# Designing a minibinder for an archaeal elongation factor Tu-type domain

A phenylalanine juts from a loop of the target, an archaeal elongation factor Tu-type domain-containing protein. Beside it lie small hydrophobic strand residues and a scatter of charges, which a helical 63-residue minibinder covers mainly with its second helix. All structures and outcomes here are computed, and none has experimental confirmation.

Target sequence: MVYPGRLLYLKDHTFRAKGPAIVGMRVVAGRVHIGQRIMKLDGTPVGQIKSLRTRDSEDVKQGVEGDELAVAVRGPTVGRHIEELDEFYVDVPESHAKRLKNIELDSKEQEILDELIKLHRKENHFWGR

Starting binder: NDYIEGMNAAELRVEADRLEANVQRAEASGEATDEESDELLKEHIRVKFRYLEVKAQEEAANQ

In silico complex, binder last:
Amino acid sequence: MVYPGRLLYLKDHTFRAKGPAIVGMRVVAGRVHIGQRIMKLDGTPVGQIKSLRTRDSEDVKQGVEGDELAVAVRGPTVGRHIEELDEFYVDVPESHAKRLKNIELDSKEQEILDELIKLHRKENHFWGR
Amino acid sequence: NDYIEGMNAAELRVEADRLEANVQRAEASGEATDEESDELLKEHIRVKFRYLEVKAQEEAANQ
Repeated sequence: MVYPGRLLYLKDHTFRAKGPAIVGMRVVAGRVHIGQRIMKLDGTPVGQIKSLRTRDSEDVKQGVEGDELAVAVRGPTVGRHIEELDEFYVDVPESHAKRLKNIELDSKEQEILDELIKLHRKENHFWGR
Repeated sequence: NDYIEGMNAAELRVEADRLEANVQRAEASGEATDEESDELLKEHIRVKFRYLEVKAQEEAANQ
């Protein structure tokens, strides 16, 4: 199950510009997991999370609200596609969004899910039903 | 054990820049194994995070 998440690309936290891009992010709400795709707050696709590492460079599979992690993202280049202080949503797949309607989410997770549905419905009016 | 323990932000900045250059050289050379490149990257990430943390602490202390 892919849960909602919101990430902030922290100022000065660029470790690698591309191939993959590796940047420091804070999980500002919800959660994030390796393998998930992220998008900008306007719905523009960004890329796929390849790894998450703690500030001590330990590999982790998931981040939760309050965590600051080195996030490796396949797809973007820093300075071209993403910039520091950009924010991102975890892009919840449509099938998971439908299932999440039947699960009790916290208020921040629900806000993200509602925004994701709104964004996707700009192109598919019945997205997530 | 941790050689960066006790460094101030200026010292950490120099070390983080040194590690970044090492990562870039390893990637450009193509001679480093995936494991060697990853170890350099891990150390760069760790030291740069520490630099940014100590920098923020110093800025807060000067307010």

Each design makes one or more swaps in the best binder so far, and only improvements carry forward.

## p.Phe49Trp

Problem: Binder Phe49, in helix 2, lies against target His13, Phe15, Arg55, Leu69 and Ala70. Is p.Phe49Trp predicted to bind more strongly or more weakly than the start?

Solution: More strongly, so it carries forward. Trp49 keeps those neighbours, reaches target Gly24 and Glu68, and hydrogen-bonds to His13. The larger ring probably fills the hollow better, although a few contacts elsewhere fade.

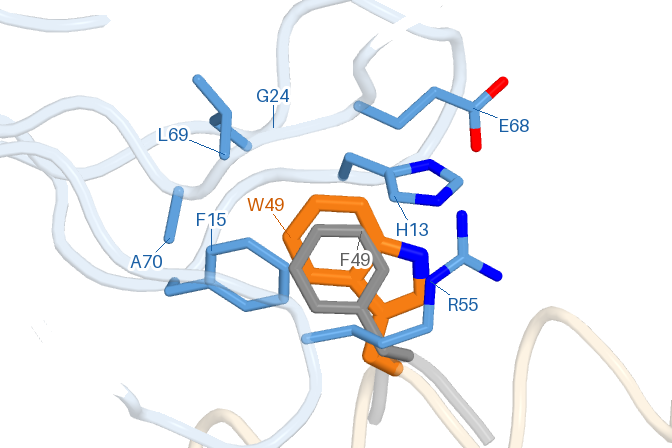
The p.Phe49Trp swap, old side chain gray and new orange, with target His13, Phe15, Gly24, Arg55, Glu68, Leu69 and Ala70 in blue. The close-ups each come from a single predicted structure, whose polar contacts are dashed; the text follows the consensus of the predictions, so the two can differ.

## p.Leu41Phe

Problem: Binder Leu41, earlier in helix 2, touches target Ile22. How does p.Leu41Phe bind compared with the best design so far?

Solution: More weakly, by prediction. The ring keeps Ile22 and adds target Phe15 and Arg16, so the contacts do not explain the loss.

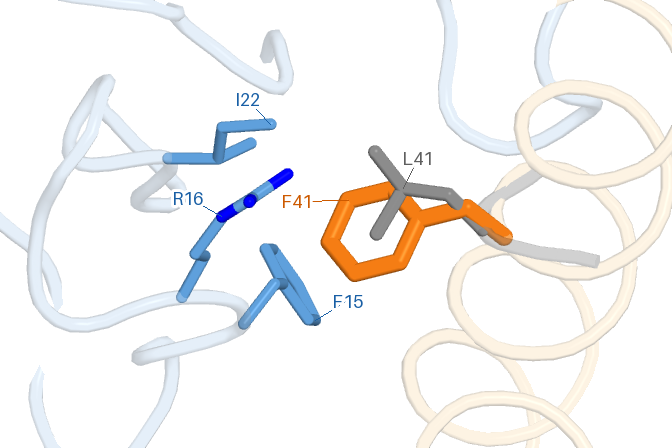
The p.Leu41Phe swap beside target Phe15, Arg16 and Ile22.

## p.Trp49Gly

Problem: Binder Trp49 spans the hollow from target His13 and Phe15 to Ala70. Is p.Trp49Gly an improvement or a regression?

Solution: A large predicted regression, with no reliable placement of the binder. Glycine presumably leaves the hollow empty and may also loosen the helix.

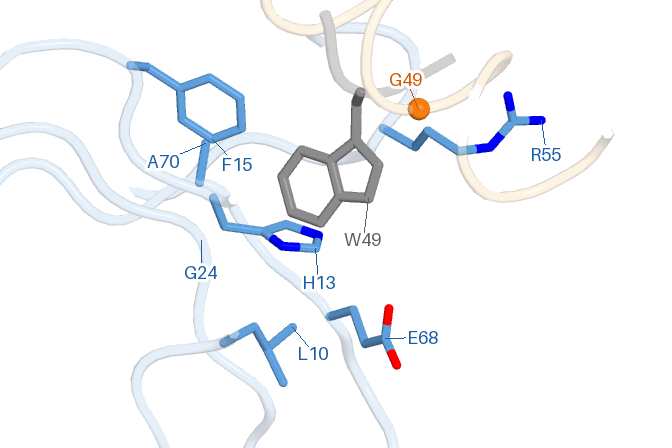
The p.Trp49Gly swap with target Leu10, His13, Phe15, Gly24, Arg55, Glu68 and Ala70.

## p.Ile4Phe + p.Asn22Glu + p.Ile45Glu

Problem: Binder Ile4, in a loop, and Asn22, in helix 1, have no lasting target contact, while Ile45 in helix 2 meets target Phe15. Keep, cut or indifferent?

Solution: Cut; predicted binding worsens. Phe4 and Glu22 stay clear of the target. Glu45 retains Phe15 and forms a salt bridge with target Arg53, but binder Trp49 loses its hydrogen bond and its contact with target Ala70. A charge beside the hydrophobic patch may be costly, though no swap is tested alone.

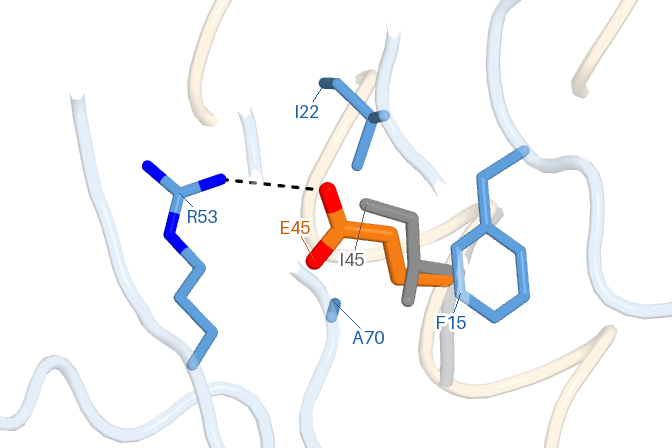
The p.Ile45Glu swap with target Phe15, Ile22, Arg53 and Ala70.

## p.Asp38Asn + p.Ile45Val + p.Leu52Ala

Problem: Along helix 2, binder Asp38 forms a salt bridge with target Arg53, Ile45 touches Phe15, and Leu52 rests on Asp12 and His13. Could these swaps cost some grip?

Solution: No, the modelled grip stays about the same. Asn38 hydrogen-bonds to target Arg53, and the smaller Val45 and Ala52 keep their partners. Bulk at those two positions seems dispensable, unless the effects cancel.

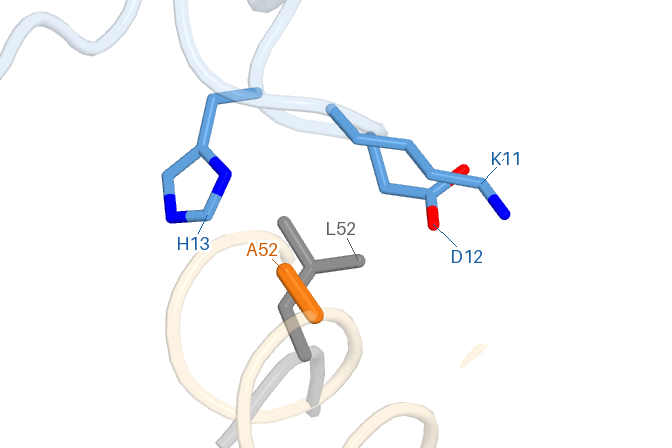
The p.Leu52Ala swap near target Lys11, Asp12 and His13.

## p.Glu53Tyr

Problem: Binder Glu53, one helical turn past Trp49, lies against target Arg55 in a salt bridge. What happens to binding with p.Glu53Tyr?

Solution: It is predicted to go down. Tyr53 only grazes target Arg55, and a neutral ring probably cannot replace the pairing of opposite charges.

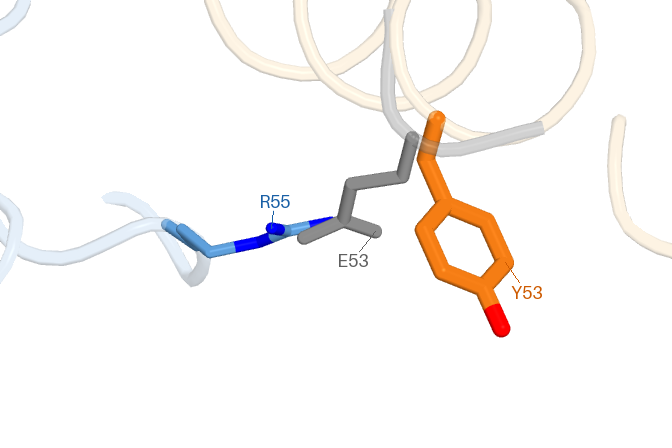
The p.Glu53Tyr swap beside target Arg55.

## p.Glu27Arg + p.Arg46Tyr + p.Lys48Arg

Problem: Binder Glu27, in helix 1, forms a salt bridge with target Arg16. In helix 2, Arg46 touches target Asp56, while Lys48 meets Phe15 and hydrogen-bonds to the Thr14 backbone. Is this design stronger or weaker?

Solution: Neither; predicted binding is about equal. Arg27 brings a like charge against target Arg16 but hydrogen-bonds to the Lys18 backbone. Tyr46 keeps target Asp56, and Arg48 keeps Phe15 without the Thr14 bond. Gains and losses may balance.

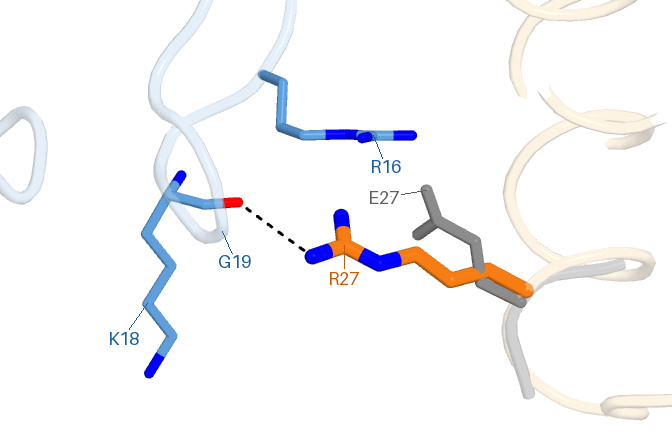
The p.Glu27Arg swap with target Arg16, Lys18 and Gly19.

## p.Glu53Arg

Problem: Binder Glu53 pairs with the positive charge of target Arg55. How does p.Glu53Arg compare with the best design so far?

Solution: It binds more weakly in the model. Arg53 still touches target Arg55, now as a like charge, and binder Trp49 loses its hydrogen bond. Together with the tyrosine result, this suggests that the negative charge matters.

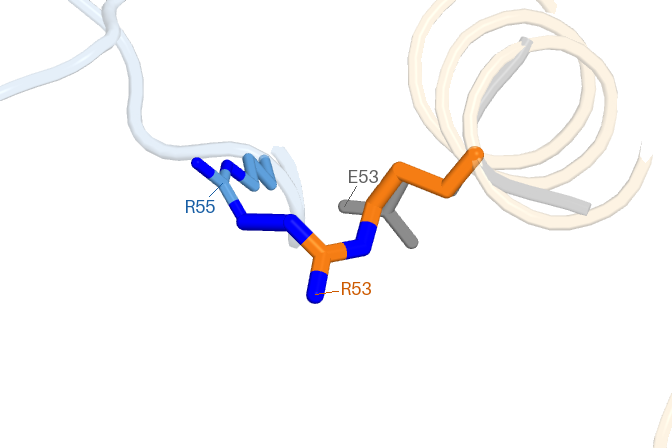
The p.Glu53Arg swap facing target Arg55.

## p.Lys55Val

Problem: Binder Lys55, late in helix 2, only brushes target Asp12. Is p.Lys55Val an improvement or a regression?

Solution: Neither; it is predicted to perform on par. Val55 has no lasting target contact, so the lysine probably contributes little at this edge.

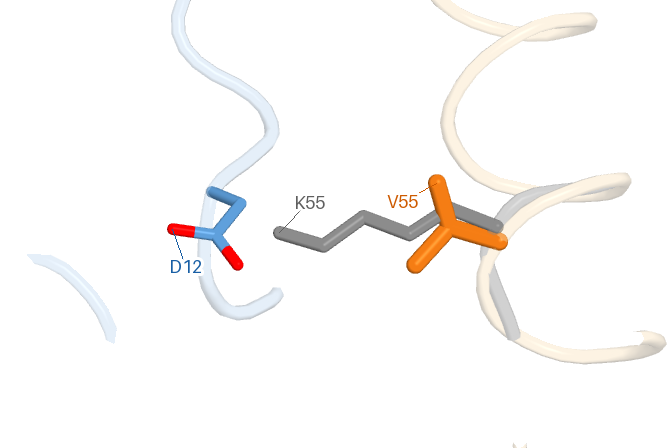
The p.Lys55Val swap near target Asp12.

## p.Lys42Glu

Problem: Binder Lys42, in helix 2, touches target Arg53 despite their like charges, and rests on Ser57 with a backbone hydrogen bond. Keep, cut or indifferent on p.Lys42Glu?

Solution: Cut; computed binding worsens. Glu42 gains a salt bridge with target Arg53 but gives up Ser57. Binder Asp38 loses its own bridge to that arginine, and Trp49 its hydrogen bond. The two acids may compete for one partner.

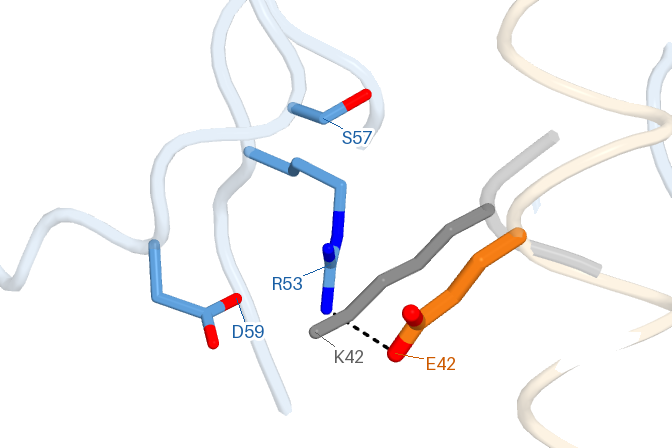
The p.Lys42Glu swap with target Arg53, Ser57 and Asp59.

## p.Lys42Arg

Problem: Binder Lys42 lies against target Arg53 and Ser57. Could p.Lys42Arg loosen the grip?

Solution: No, the predicted grip is much as before. Arg42 preserves those contacts, adding a hydrogen bond to the target's Ser57 backbone and a salt bridge with Asp59. Either long, positive side chain seems to serve, and the additions bring no clear gain.

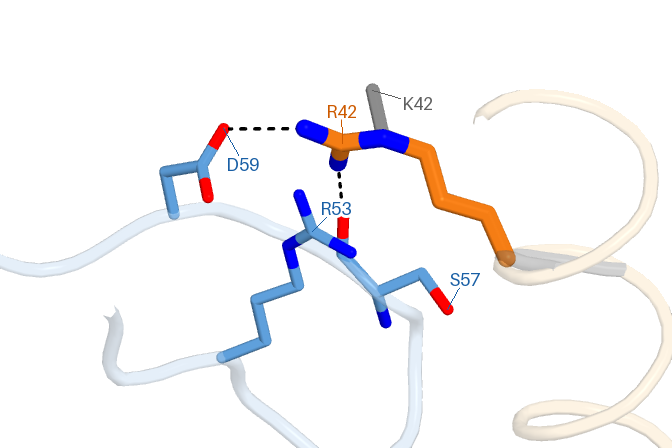
The p.Lys42Arg swap with target Arg53, Ser57 and Asp59.

## p.Glu27Asn + p.Leu41Phe + p.Ile45Tyr

Problem: Binder Glu27 pairs with target Arg16, Leu41 touches Ile22, and Ile45 touches Phe15. What happens to binding in this design?

Solution: It is predicted to fall sharply. Asn27 loses the salt bridge, and Phe41 meets target Phe15 and Ile22. Tyr45 reaches target Phe15, Ser57, Ala70 and the Thr54 backbone, while binder Asp38 and Lys42 part from target Arg53. The two rings may crowd the interface. Phe41 is unfavorable alone, but the other swaps' shares are unknown.

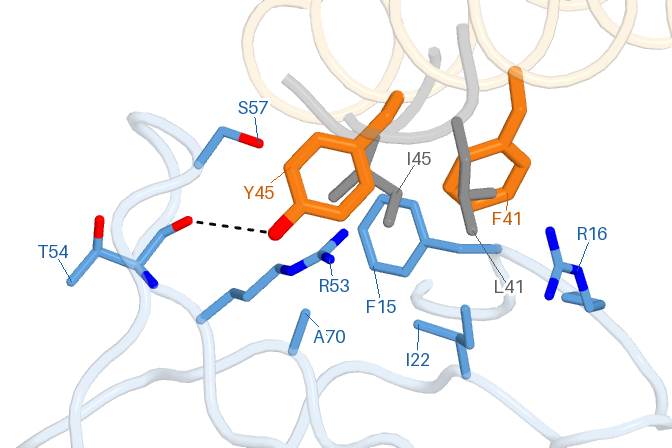
The p.Ile45Tyr and p.Leu41Phe swaps with target Phe15, Arg16, Ile22, Arg53, Thr54, Ser57 and Ala70.

## p.Trp49Met

Problem: Binder Trp49 fills the hollow beside target Phe15 and hydrogen-bonds to His13. Is p.Trp49Met a stronger binder or a weaker one?

Solution: A weaker one, by prediction. Met49 keeps target Phe15, Arg55 and Leu69 but misses His13, Gly24, Glu68 and Ala70. A slim, flexible chain apparently cannot cover what a broad ring does.

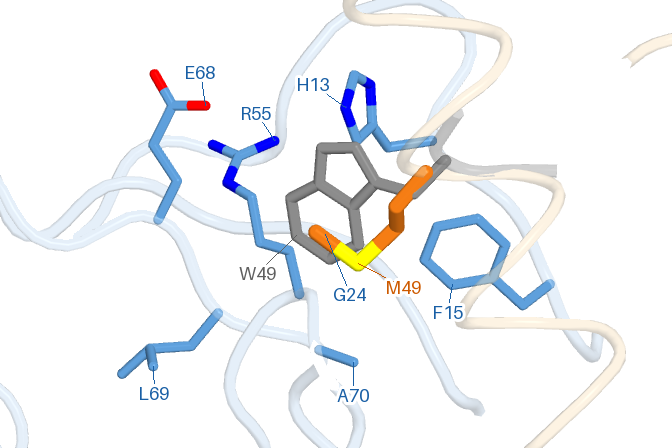
The p.Trp49Met swap with target His13, Phe15, Gly24, Arg55, Glu68, Leu69 and Ala70.

## p.Ile45Val + p.Arg46Glu + p.Lys48Gln

Problem: Binder Ile45 and Lys48 touch target Phe15, Lys48 also bonds to the Thr14 backbone, and Arg46 meets Asp56. How does this design compare with the best design so far?

Solution: It is expected to bind more weakly. Val45 adds target Ile22, Gln48 shifts its hydrogen bond to the Phe15 backbone, and Glu46 places a negative charge near Asp56. That repulsion is a plausible cause, though it is not isolated.

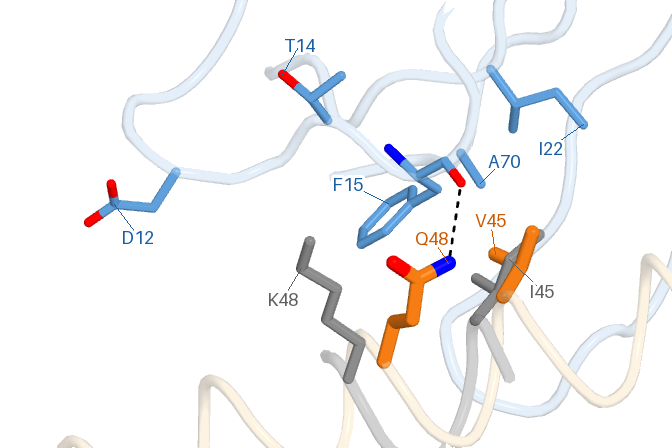
The p.Ile45Val and p.Lys48Gln swaps with target Asp12, Thr14, Phe15, Ile22 and Ala70.

## p.His44Phe

Problem: Binder His44, in helix 2, makes only glancing contact with target Phe15. Is p.His44Phe an improvement or a regression?

Solution: A predicted improvement, and it joins Trp49 in the best design so far. Phe44 settles against target Phe15, probably because a nonpolar ring suits that aromatic surface better than polar histidine does.

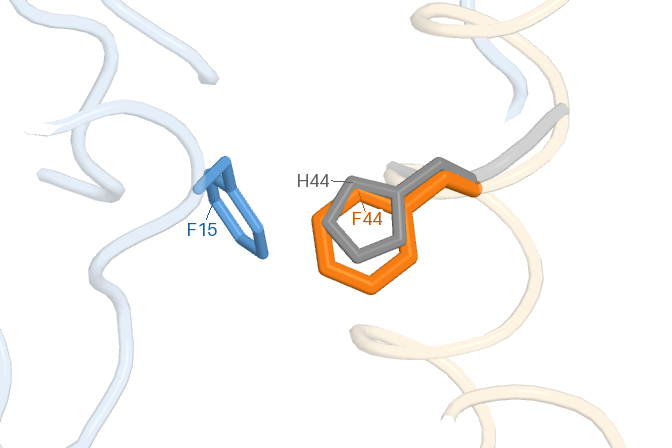
The p.His44Phe swap beside target Phe15.

## p.Lys55His

Problem: Binder Lys55 still just grazes target Asp12. Keep, cut or indifferent on p.Lys55His?

Solution: Indifferent; predicted binding is roughly flat, so lysine stays. Like valine, histidine finds no lasting contact, again suggesting a tolerant position.

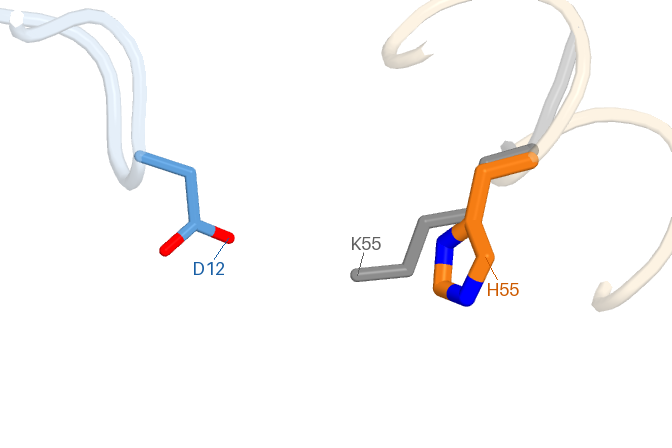
The p.Lys55His swap near target Asp12.

## p.Ser37Ile + p.Ile45Ala + p.Arg46Lys

Problem: In helix 2, binder Ser37 has no lasting target contact, Ile45 touches target Phe15, and Arg46 touches Asp56. Could these swaps cost some grip?

Solution: No, the predicted grip tightens, and all three carry forward. Ile37 brushes target Arg16, Ala45 retains Phe15, and Lys46 meets both Asp56 and Ser57. Binder Leu41 shifts from target Ile22 to Arg16, Lys55 forms a salt bridge with Asp12, and Trp49 loses its hydrogen bond. The helix may seat better, but no single swap can be credited.

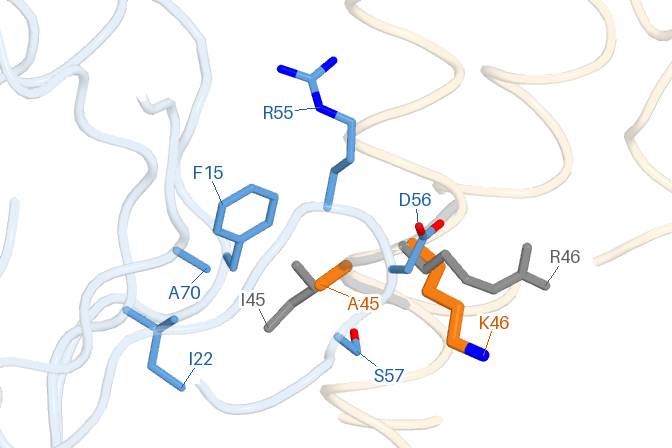
The p.Arg46Lys and p.Ile45Ala swaps with target Phe15, Ile22, Arg55, Asp56, Ser57 and Ala70.

## p.Ile37Trp + p.Lys42Leu + p.Lys48Val

Problem: Binder Ile37 grazes target Arg16, Lys42 meets Arg53 and Ser57, and Lys48 holds Thr14 and Phe15. What happens to binding in this design?

Solution: Predicted binding drops steeply, and the model finds no trustworthy arrangement for the pair. Losing both lysines or adding a bulky ring could be responsible; the effects cannot be separated.

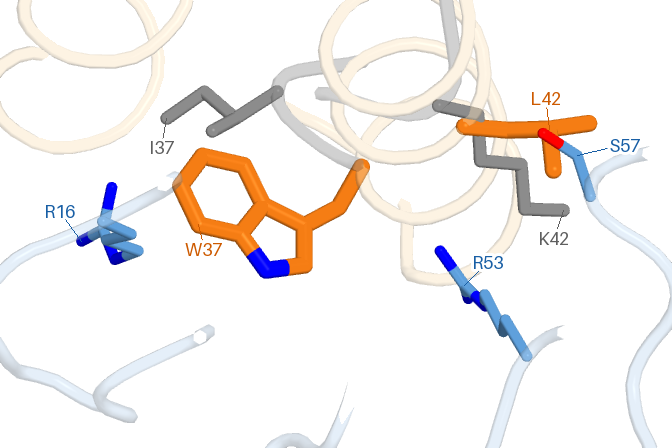
The p.Lys42Leu and p.Ile37Trp swaps with target Arg16, Arg53 and Ser57.

## p.Lys46Gly

Problem: Binder Lys46 rests on target Asp56 and Ser57. Is p.Lys46Gly a stronger binder or a weaker one?

Solution: A weaker one, by prediction. Gly46 loses both contacts and scarcely reaches target Arg55. The missing side chain and a more flexible helix probably both contribute.

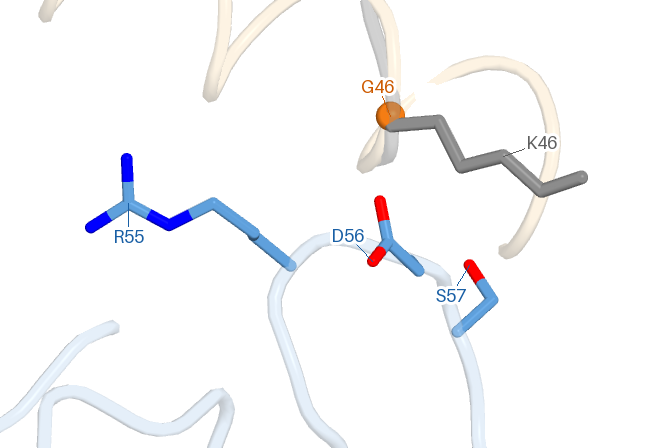
The p.Lys46Gly swap with target Arg55, Asp56 and Ser57.

## The final design

The best design overall carries p.Ser37Ile + p.His44Phe + p.Ile45Ala + p.Arg46Lys + p.Phe49Trp. It is predicted to bind far better than the start, with a confidently modelled interface.

Final binder: NDYIEGMNAAELRVEADRLEANVQRAEASGEATDEEIDELLKEFAKVKWRYLEVKAQEEAANQ

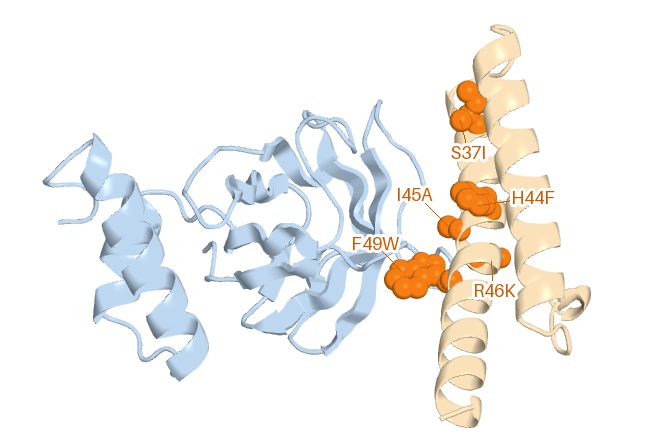
The whole final complex, target pale blue and binder pale orange, with side chains that differ from the start as orange spheres.

## What this target wants

The predictions favor aromatic packing around target Phe15. Binder position 49 does best with tryptophan, whose breadth seems to matter more than its hydrogen bond, and position 44 prefers phenylalanine to histidine. Nearby, they favor leucine over phenylalanine at 41 and accept a small residue at 45.

Around that core, they favor lysine or arginine at binder 42 by target Ser57, a long side chain such as lysine at 46 by Asp56, and glutamate at 53 for its pairing with Arg55, although that contact is not steady in the final model. Binder Glu27, Asp38, Lys48 and Leu52 complete the interface but are never tested alone, while position 55 is tolerant.

The predictions argue against shrinking binder 49, putting glycine at 46, or reversing the charge at 42 or 53. Less certainly, they disfavor tyrosine or glutamate at 45 and glutamate at 46.